The starting design is a 67-residue helical minibinder directed at a universal stress protein from Clostridia.

Target sequence: MITEKKEKILVLATAQRNALRLIDYGFSIALANDGELHILHIQKGNSVFDGRHTLKRLQELIDYGSRLGACIHVQCDMDVARCIGSFVEKEEITRVVMGESGQEENEKALSECDRILEVIPEEVRLHVVAREEVQLQRMIV

Starting binder sequence: SEEDFDRDLVEVVALFLENEQDDQVIEFLNTMSESEKRHLFKLFEKQTGNEEIRERFKKLFEESKSQ

The binder's first helix lies along the target helix bearing L55, L58, Q59 and I62, and its F5 and L9 reach the target's F49. The following loop and second helix meet the target strand from C71 to V74, while the third helix also touches the target's F49. All structures and outcomes here are computed, not measured. Mutations are always in the binder, and each variant is compared with the current lead, initially the starting design.

## V12R

If the binder takes on V12R, its engagement with the target will likely be severely impaired. In the first helix, V12 rests against the target's L58 and Q59. The variant cannot be placed reliably, plausibly because a long, charged side chain fits poorly beside leucine.

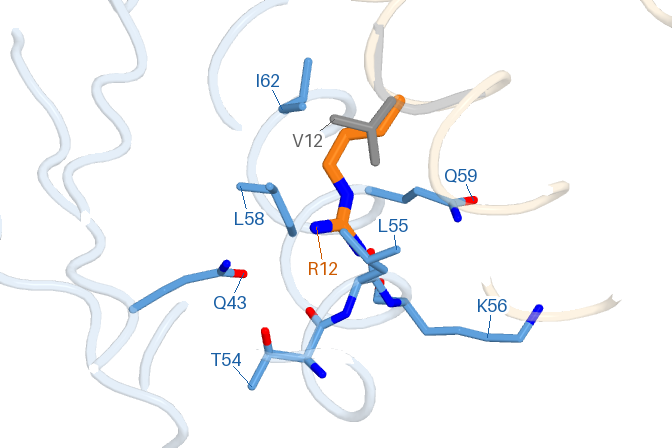
V12R laid onto the lead's pose near target L55, L58 and Q59, with the old side chain gray, the new one orange and target residues blue. These views use one predicted model apiece and draw its polar contacts as dashes; some don't hold up in repeat predictions, and the text doesn't count them.

## Q24W

When Q24W is introduced, predicted binding declines steeply. Q24, in the second helix, lies against the target's V74 and hydrogen-bonds to its backbone. No dependable pose remains, suggesting that the bulky indole cannot reproduce glutamine's fit along the strand.

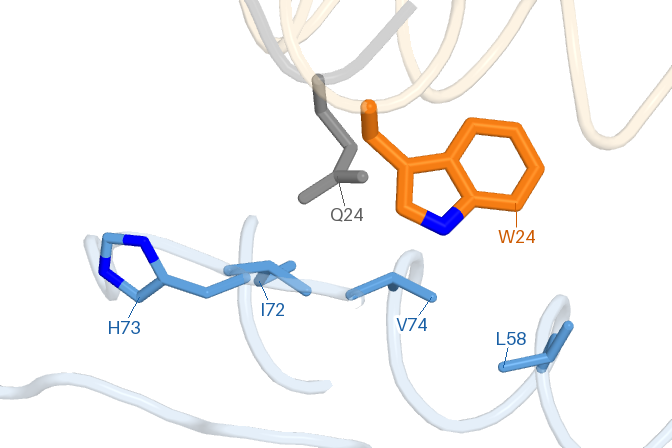
Q24W near target I72, H73 and V74.

## N19G

For predicted binding, N19G is highly detrimental. N19 sits late in the first helix and hydrogen-bonds to the target's S66. Glycine removes that side chain and may also loosen the helix, but the variant's placement is too uncertain to show which matters.

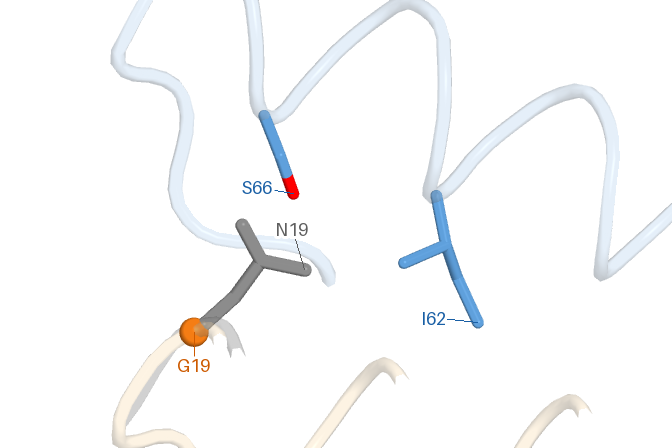
N19G laid onto the lead's pose near target I62 and S66.

## E2Q

With E2Q, engagement will likely be preserved. Near the start of the first helix, E2 forms a salt bridge with the target's R52, whereas neutral glutamine makes no lasting contact. The binder's N19 also loses its hydrogen bond to the target's S66, so both interactions appear dispensable. The lead is unchanged.

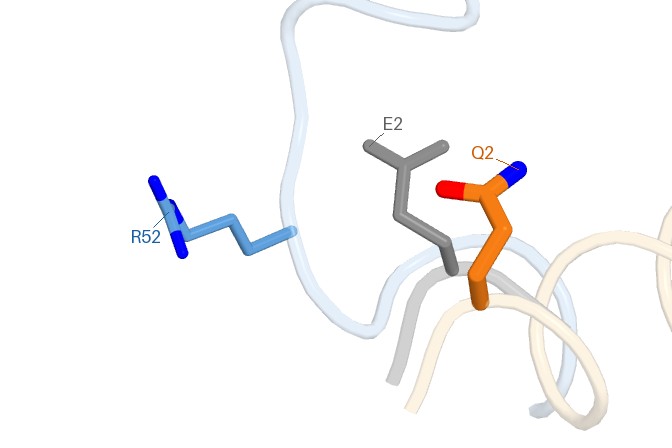
E2Q beside target R52.

## V12I/E36V

When V12I/E36V is introduced, predicted binding declines. Isoleucine adds bulk against the target's L58 and Q59, while valine shortens the third-helix side chain touching the target's F49. The pose becomes uncertain, and either mutation could be responsible.

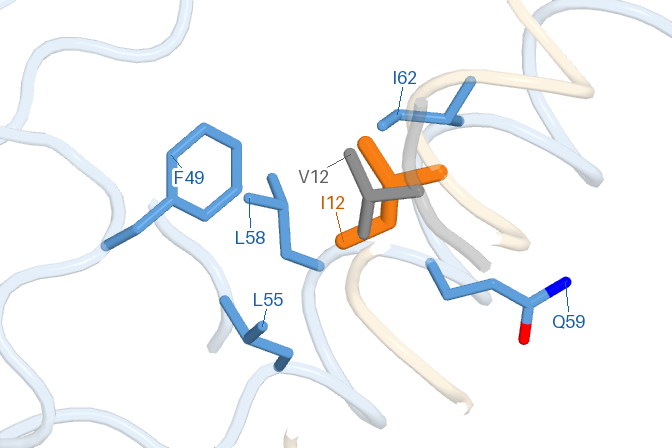
V12I near target L55, L58 and Q59.

## D8G

D8G is predicted to be strongly detrimental. From the first helix, D8 lies against the target's L55 and K56, forms a salt bridge with K56 and hydrogen-bonds to Q59. Glycine offers none of this side-chain chemistry and favors helices poorly, which may explain why no reliable pose emerges.

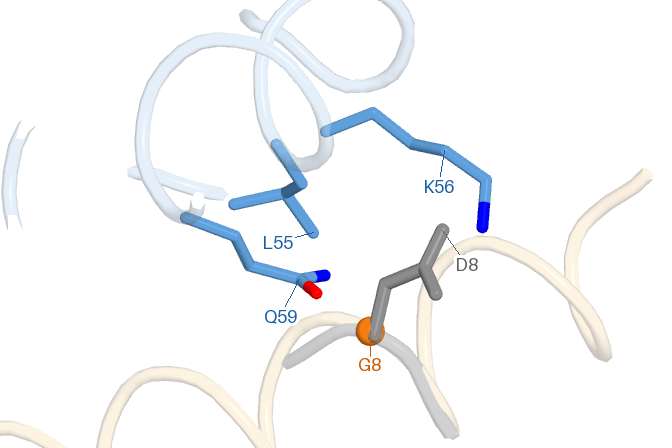
D8G laid onto the lead's pose near target L55, K56 and Q59.

## Q21S/E36V

If the binder takes on Q21S/E36V, engagement will likely be greatly impaired. The loop residue Q21 touches the target's C71 and I72 and hydrogen-bonds to the I72 backbone. Serine may be too short to reach, but the complex is poorly defined and E36V could share the blame.

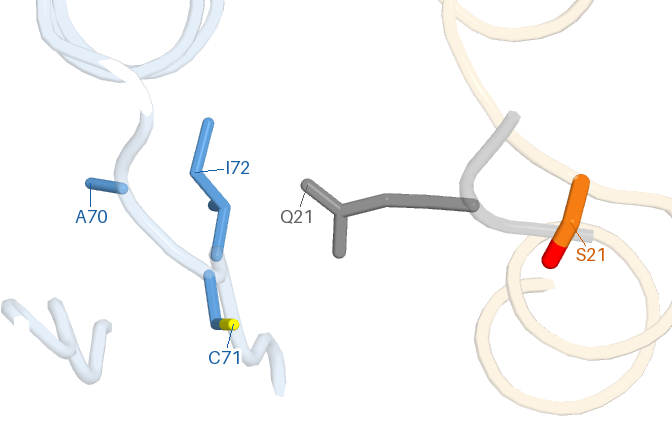
Q21S near target A70, C71 and I72.

## T31R

When T31R is introduced, modelled binding declines. T31, in the second helix, sits against the target's S47. The variant finds no trustworthy placement, perhaps because arginine needs more room than compact threonine.

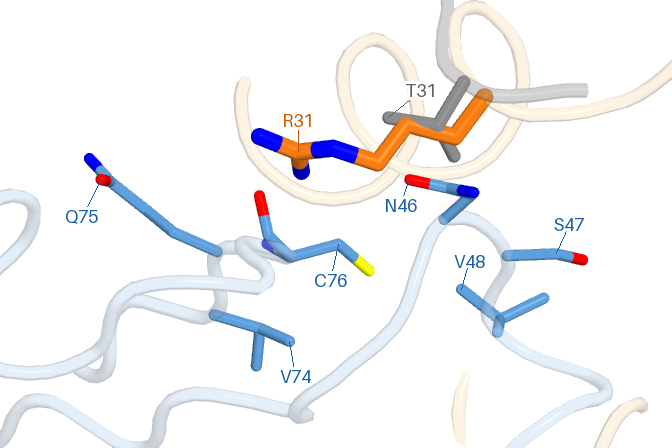
T31R near target S47, V48, V74 and C76.

## F5M/L9D

For predicted binding, F5M/L9D is very detrimental. Both first-helix residues cover the target's F49 and L55, and F5 also meets R52. The variant has no secure pose. Placing aspartate against a hydrophobic patch is the likelier cause, although neither mutation is tested alone.

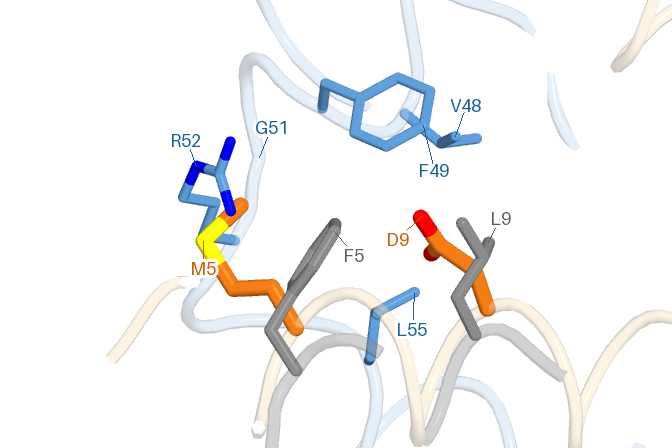
F5M/L9D laid onto the lead's pose near target F49, R52 and L55.

## F5W/E36V

With F5W/E36V, engagement will likely be severely impaired. Both positions border the target's F49, and the variant cannot be docked with confidence. Tryptophan may crowd the site, but E36V never appears alone, so its contribution is unresolved.

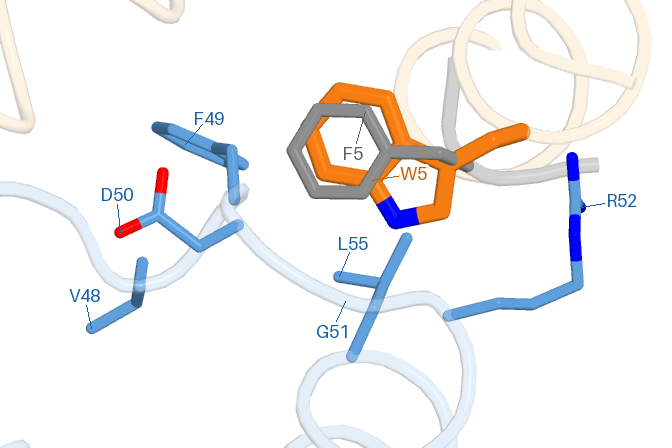
F5W near target F49, R52 and L55.

## F5T

When F5T is introduced, predicted binding holds steady. Threonine still touches the target's R52 but gives up phenylalanine's contacts with F49 and L55. An aromatic ring therefore seems unnecessary here, which strengthens the suspicion against L9D. The lead retains F5.

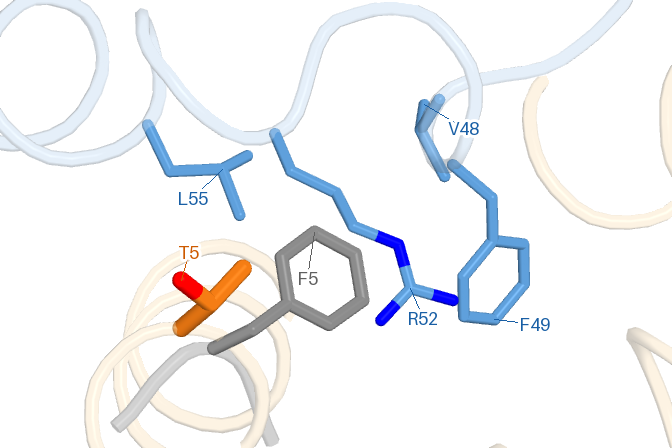
F5T near target F49, R52 and L55.

## V12K

V12K is expected to be highly detrimental. As with arginine, valine's fit against the target's L58 and Q59 gives way to an uncertain pose. Both results suggest that this partly hydrophobic site rejects long, positively charged side chains.

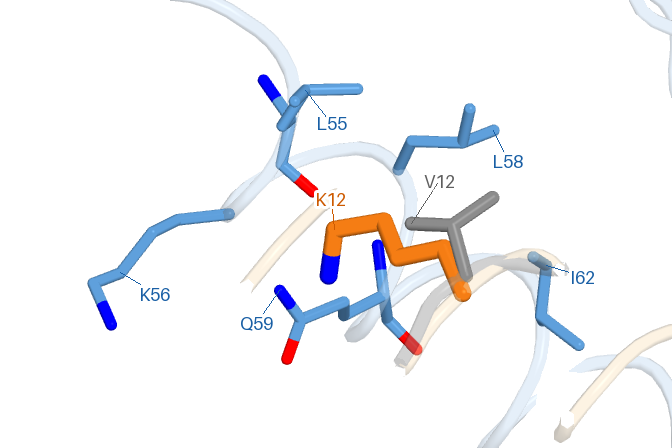
V12K laid onto the lead's pose near target L55, L58 and Q59.

## E11N/L15K

If the binder takes on E11N/L15K, engagement will likely be greatly enhanced. In the first helix, N11 keeps glutamate's contact with the target's Q59 and adds a hydrogen bond to it. K15 lies along the target's Q59 and I62, as leucine did, and extends to a salt bridge with D63. Lysine's hydrocarbon stem and charged tip seem well matched to this mixed surface, though the gain cannot be divided between the mutations. Although the binder's Q21 loses its packing against the target's C71 and I72, this variant becomes the current lead.

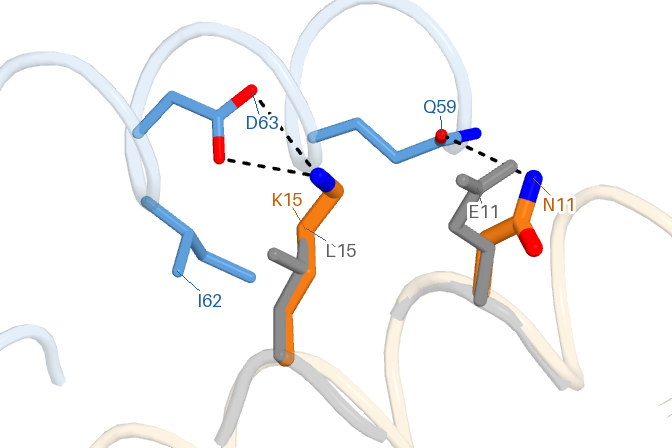
E11N/L15K near target Q59, I62 and D63.

## F16I

When F16I is introduced into the new lead, predicted binding falls sharply. From the first helix, F16 spans the target's I62, I72 and V74, whereas isoleucine reaches only I62. The binder's Q24 also loses hold of the target's V74, and new contacts with target A70, H73 and V74 from other positions do not compensate. The ring probably serves to bridge the target's helix and strand.

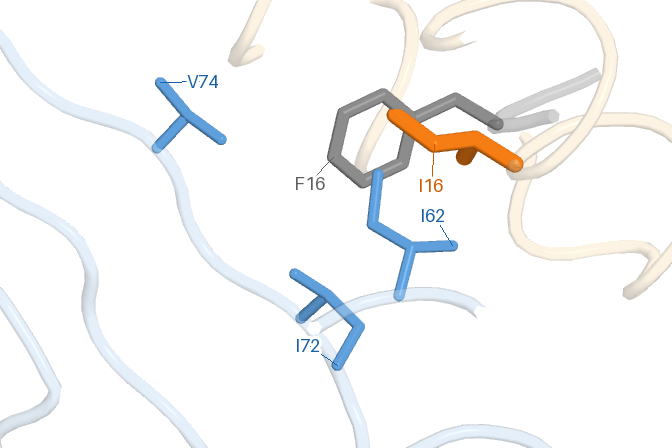
F16I near target I62, I72 and V74.

## D8E

For predicted binding, D8E is neutral. Glutamate keeps the contact with the target's L55 and the hydrogen bond to Q59, but rests against K56 without the salt bridge. The binder's R7 also no longer sits close to the like-charged K56, possibly offsetting that loss. D8 stays in the lead.

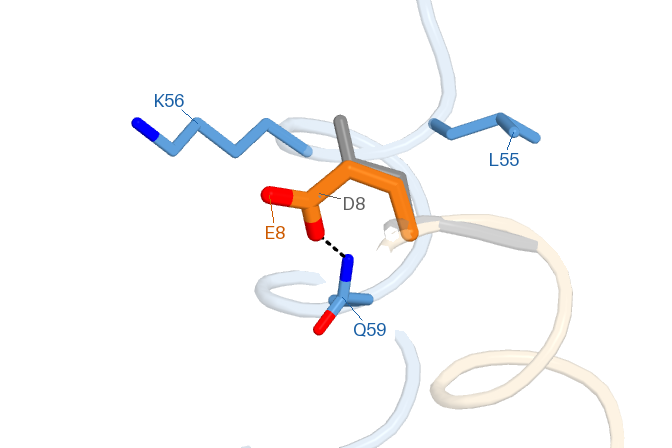
D8E near target L55, K56 and Q59.

## N19S

With N19S, engagement will likely be enhanced. In the current lead, N19 only grazes the target's I62 and S66, and serine does the same, so the contacts do not explain the gain. Taken with N19G, the result may reflect a local backbone preference for a small side chain over none. N19S is carried forward.

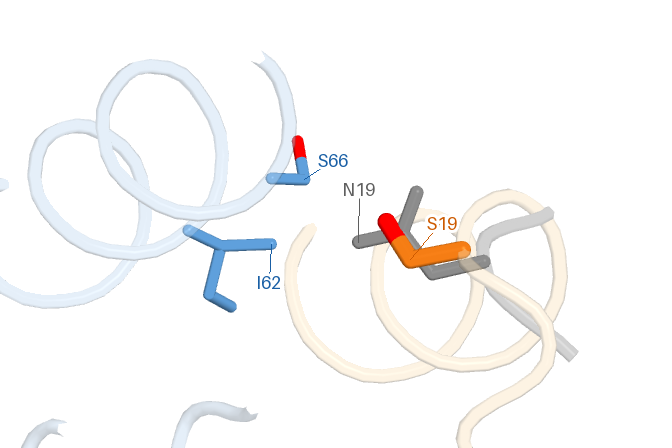
N19S near target I62 and S66.

## M32E

When M32E is introduced, modelled binding declines markedly. M32, in the loop after the second helix, lies against the target's F49. Glutamate keeps that contact and adds a hydrogen bond to the target's S47, but the cost of holding a charge beside an aromatic ring probably outweighs the new bond.

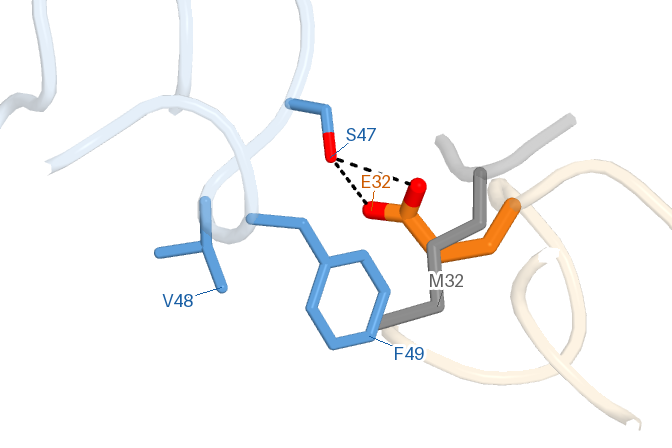
M32E near target S47, V48 and F49.

## N11T/Q21I

N11T/Q21I is predicted to be strongly detrimental. Threonine replaces the asparagine facing the target's Q59, and isoleucine has no polar group to continue Q21's hydrogen bond to the target's I72 backbone. The pose is unreliable, and the two effects cannot be separated.

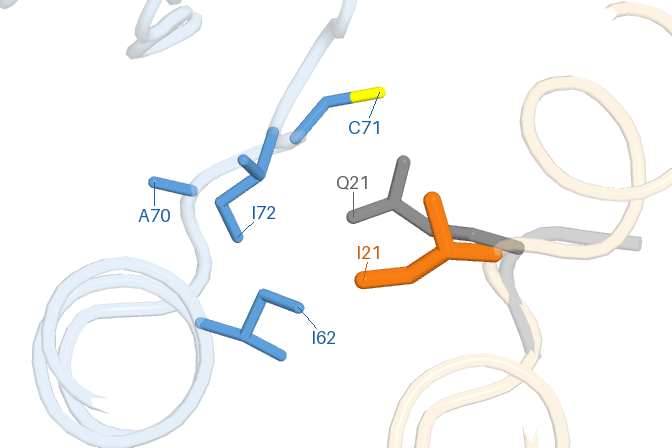
Q21I laid onto the lead's pose near target A70, C71 and I72.

## D23K

If the binder takes on D23K, engagement will likely be enhanced. Neither side chain at this second-helix position makes sustained contact with the target. Elsewhere, the binder's T31 gains a backbone hydrogen bond to the target's S47 and a contact with V48, while F16 loses touch with the target's V74. The benefit appears indirect, perhaps through a shift of the second helix, and D23K is kept.

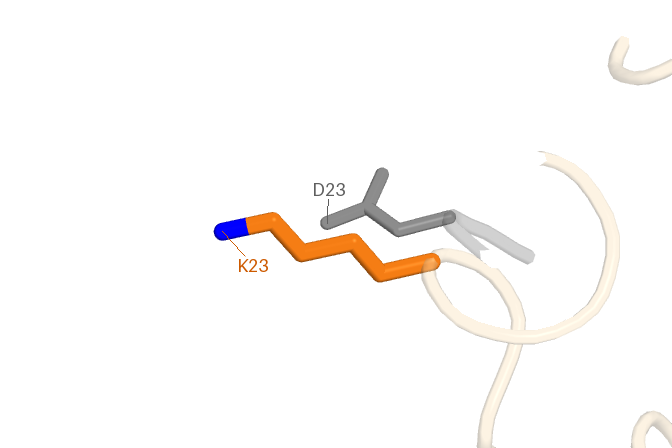
D23K, with no target residue close enough to be drawn.

## The resulting interface

The best design is E11N/L15K/N19S/D23K, which has a confidently modelled interface and is predicted to bind far better than the starting design.

Final binder sequence: SEEDFDRDLVNVVAKFLESEQDKQVIEFLNTMSESEKRHLFKLFEKQTGNEEIRERFKKLFEESKSQ

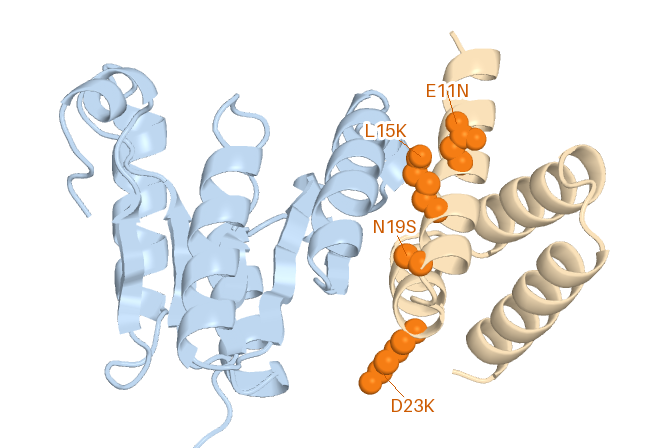
The final complex, with the target pale blue, the binder pale orange and side chains that differ from the start as orange spheres.

The predictions favor a hydrophobic center: compact V12 against the target's L55, L58 and Q59, aromatic F16 across its I62 and I72, and nonpolar L9 and M32 against its F49. The binder's F28 also covers the target's V48, L55, L58 and V74, though it is never varied.

Around this center, they favor polar partners: an acidic residue at position 8 by the target's K56 and Q59, and N11 together with K15 for its Q59 and D63. Glutamine is best retained at 24 and probably at 21, where it bonds to the target's strand backbone. Threonine suits 31, while serine at 19 and lysine at 23 help for less evident reasons. Position 2 tolerates glutamine, and position 5 threonine.

The predictions argue against positive charge at 12, negative charge at 32 and probably 9, glycine at 8 or 19, isoleucine in place of the ring at 16, and bulky replacements at 24 or 31. E36V is suspect, but only ever in combination with other mutations.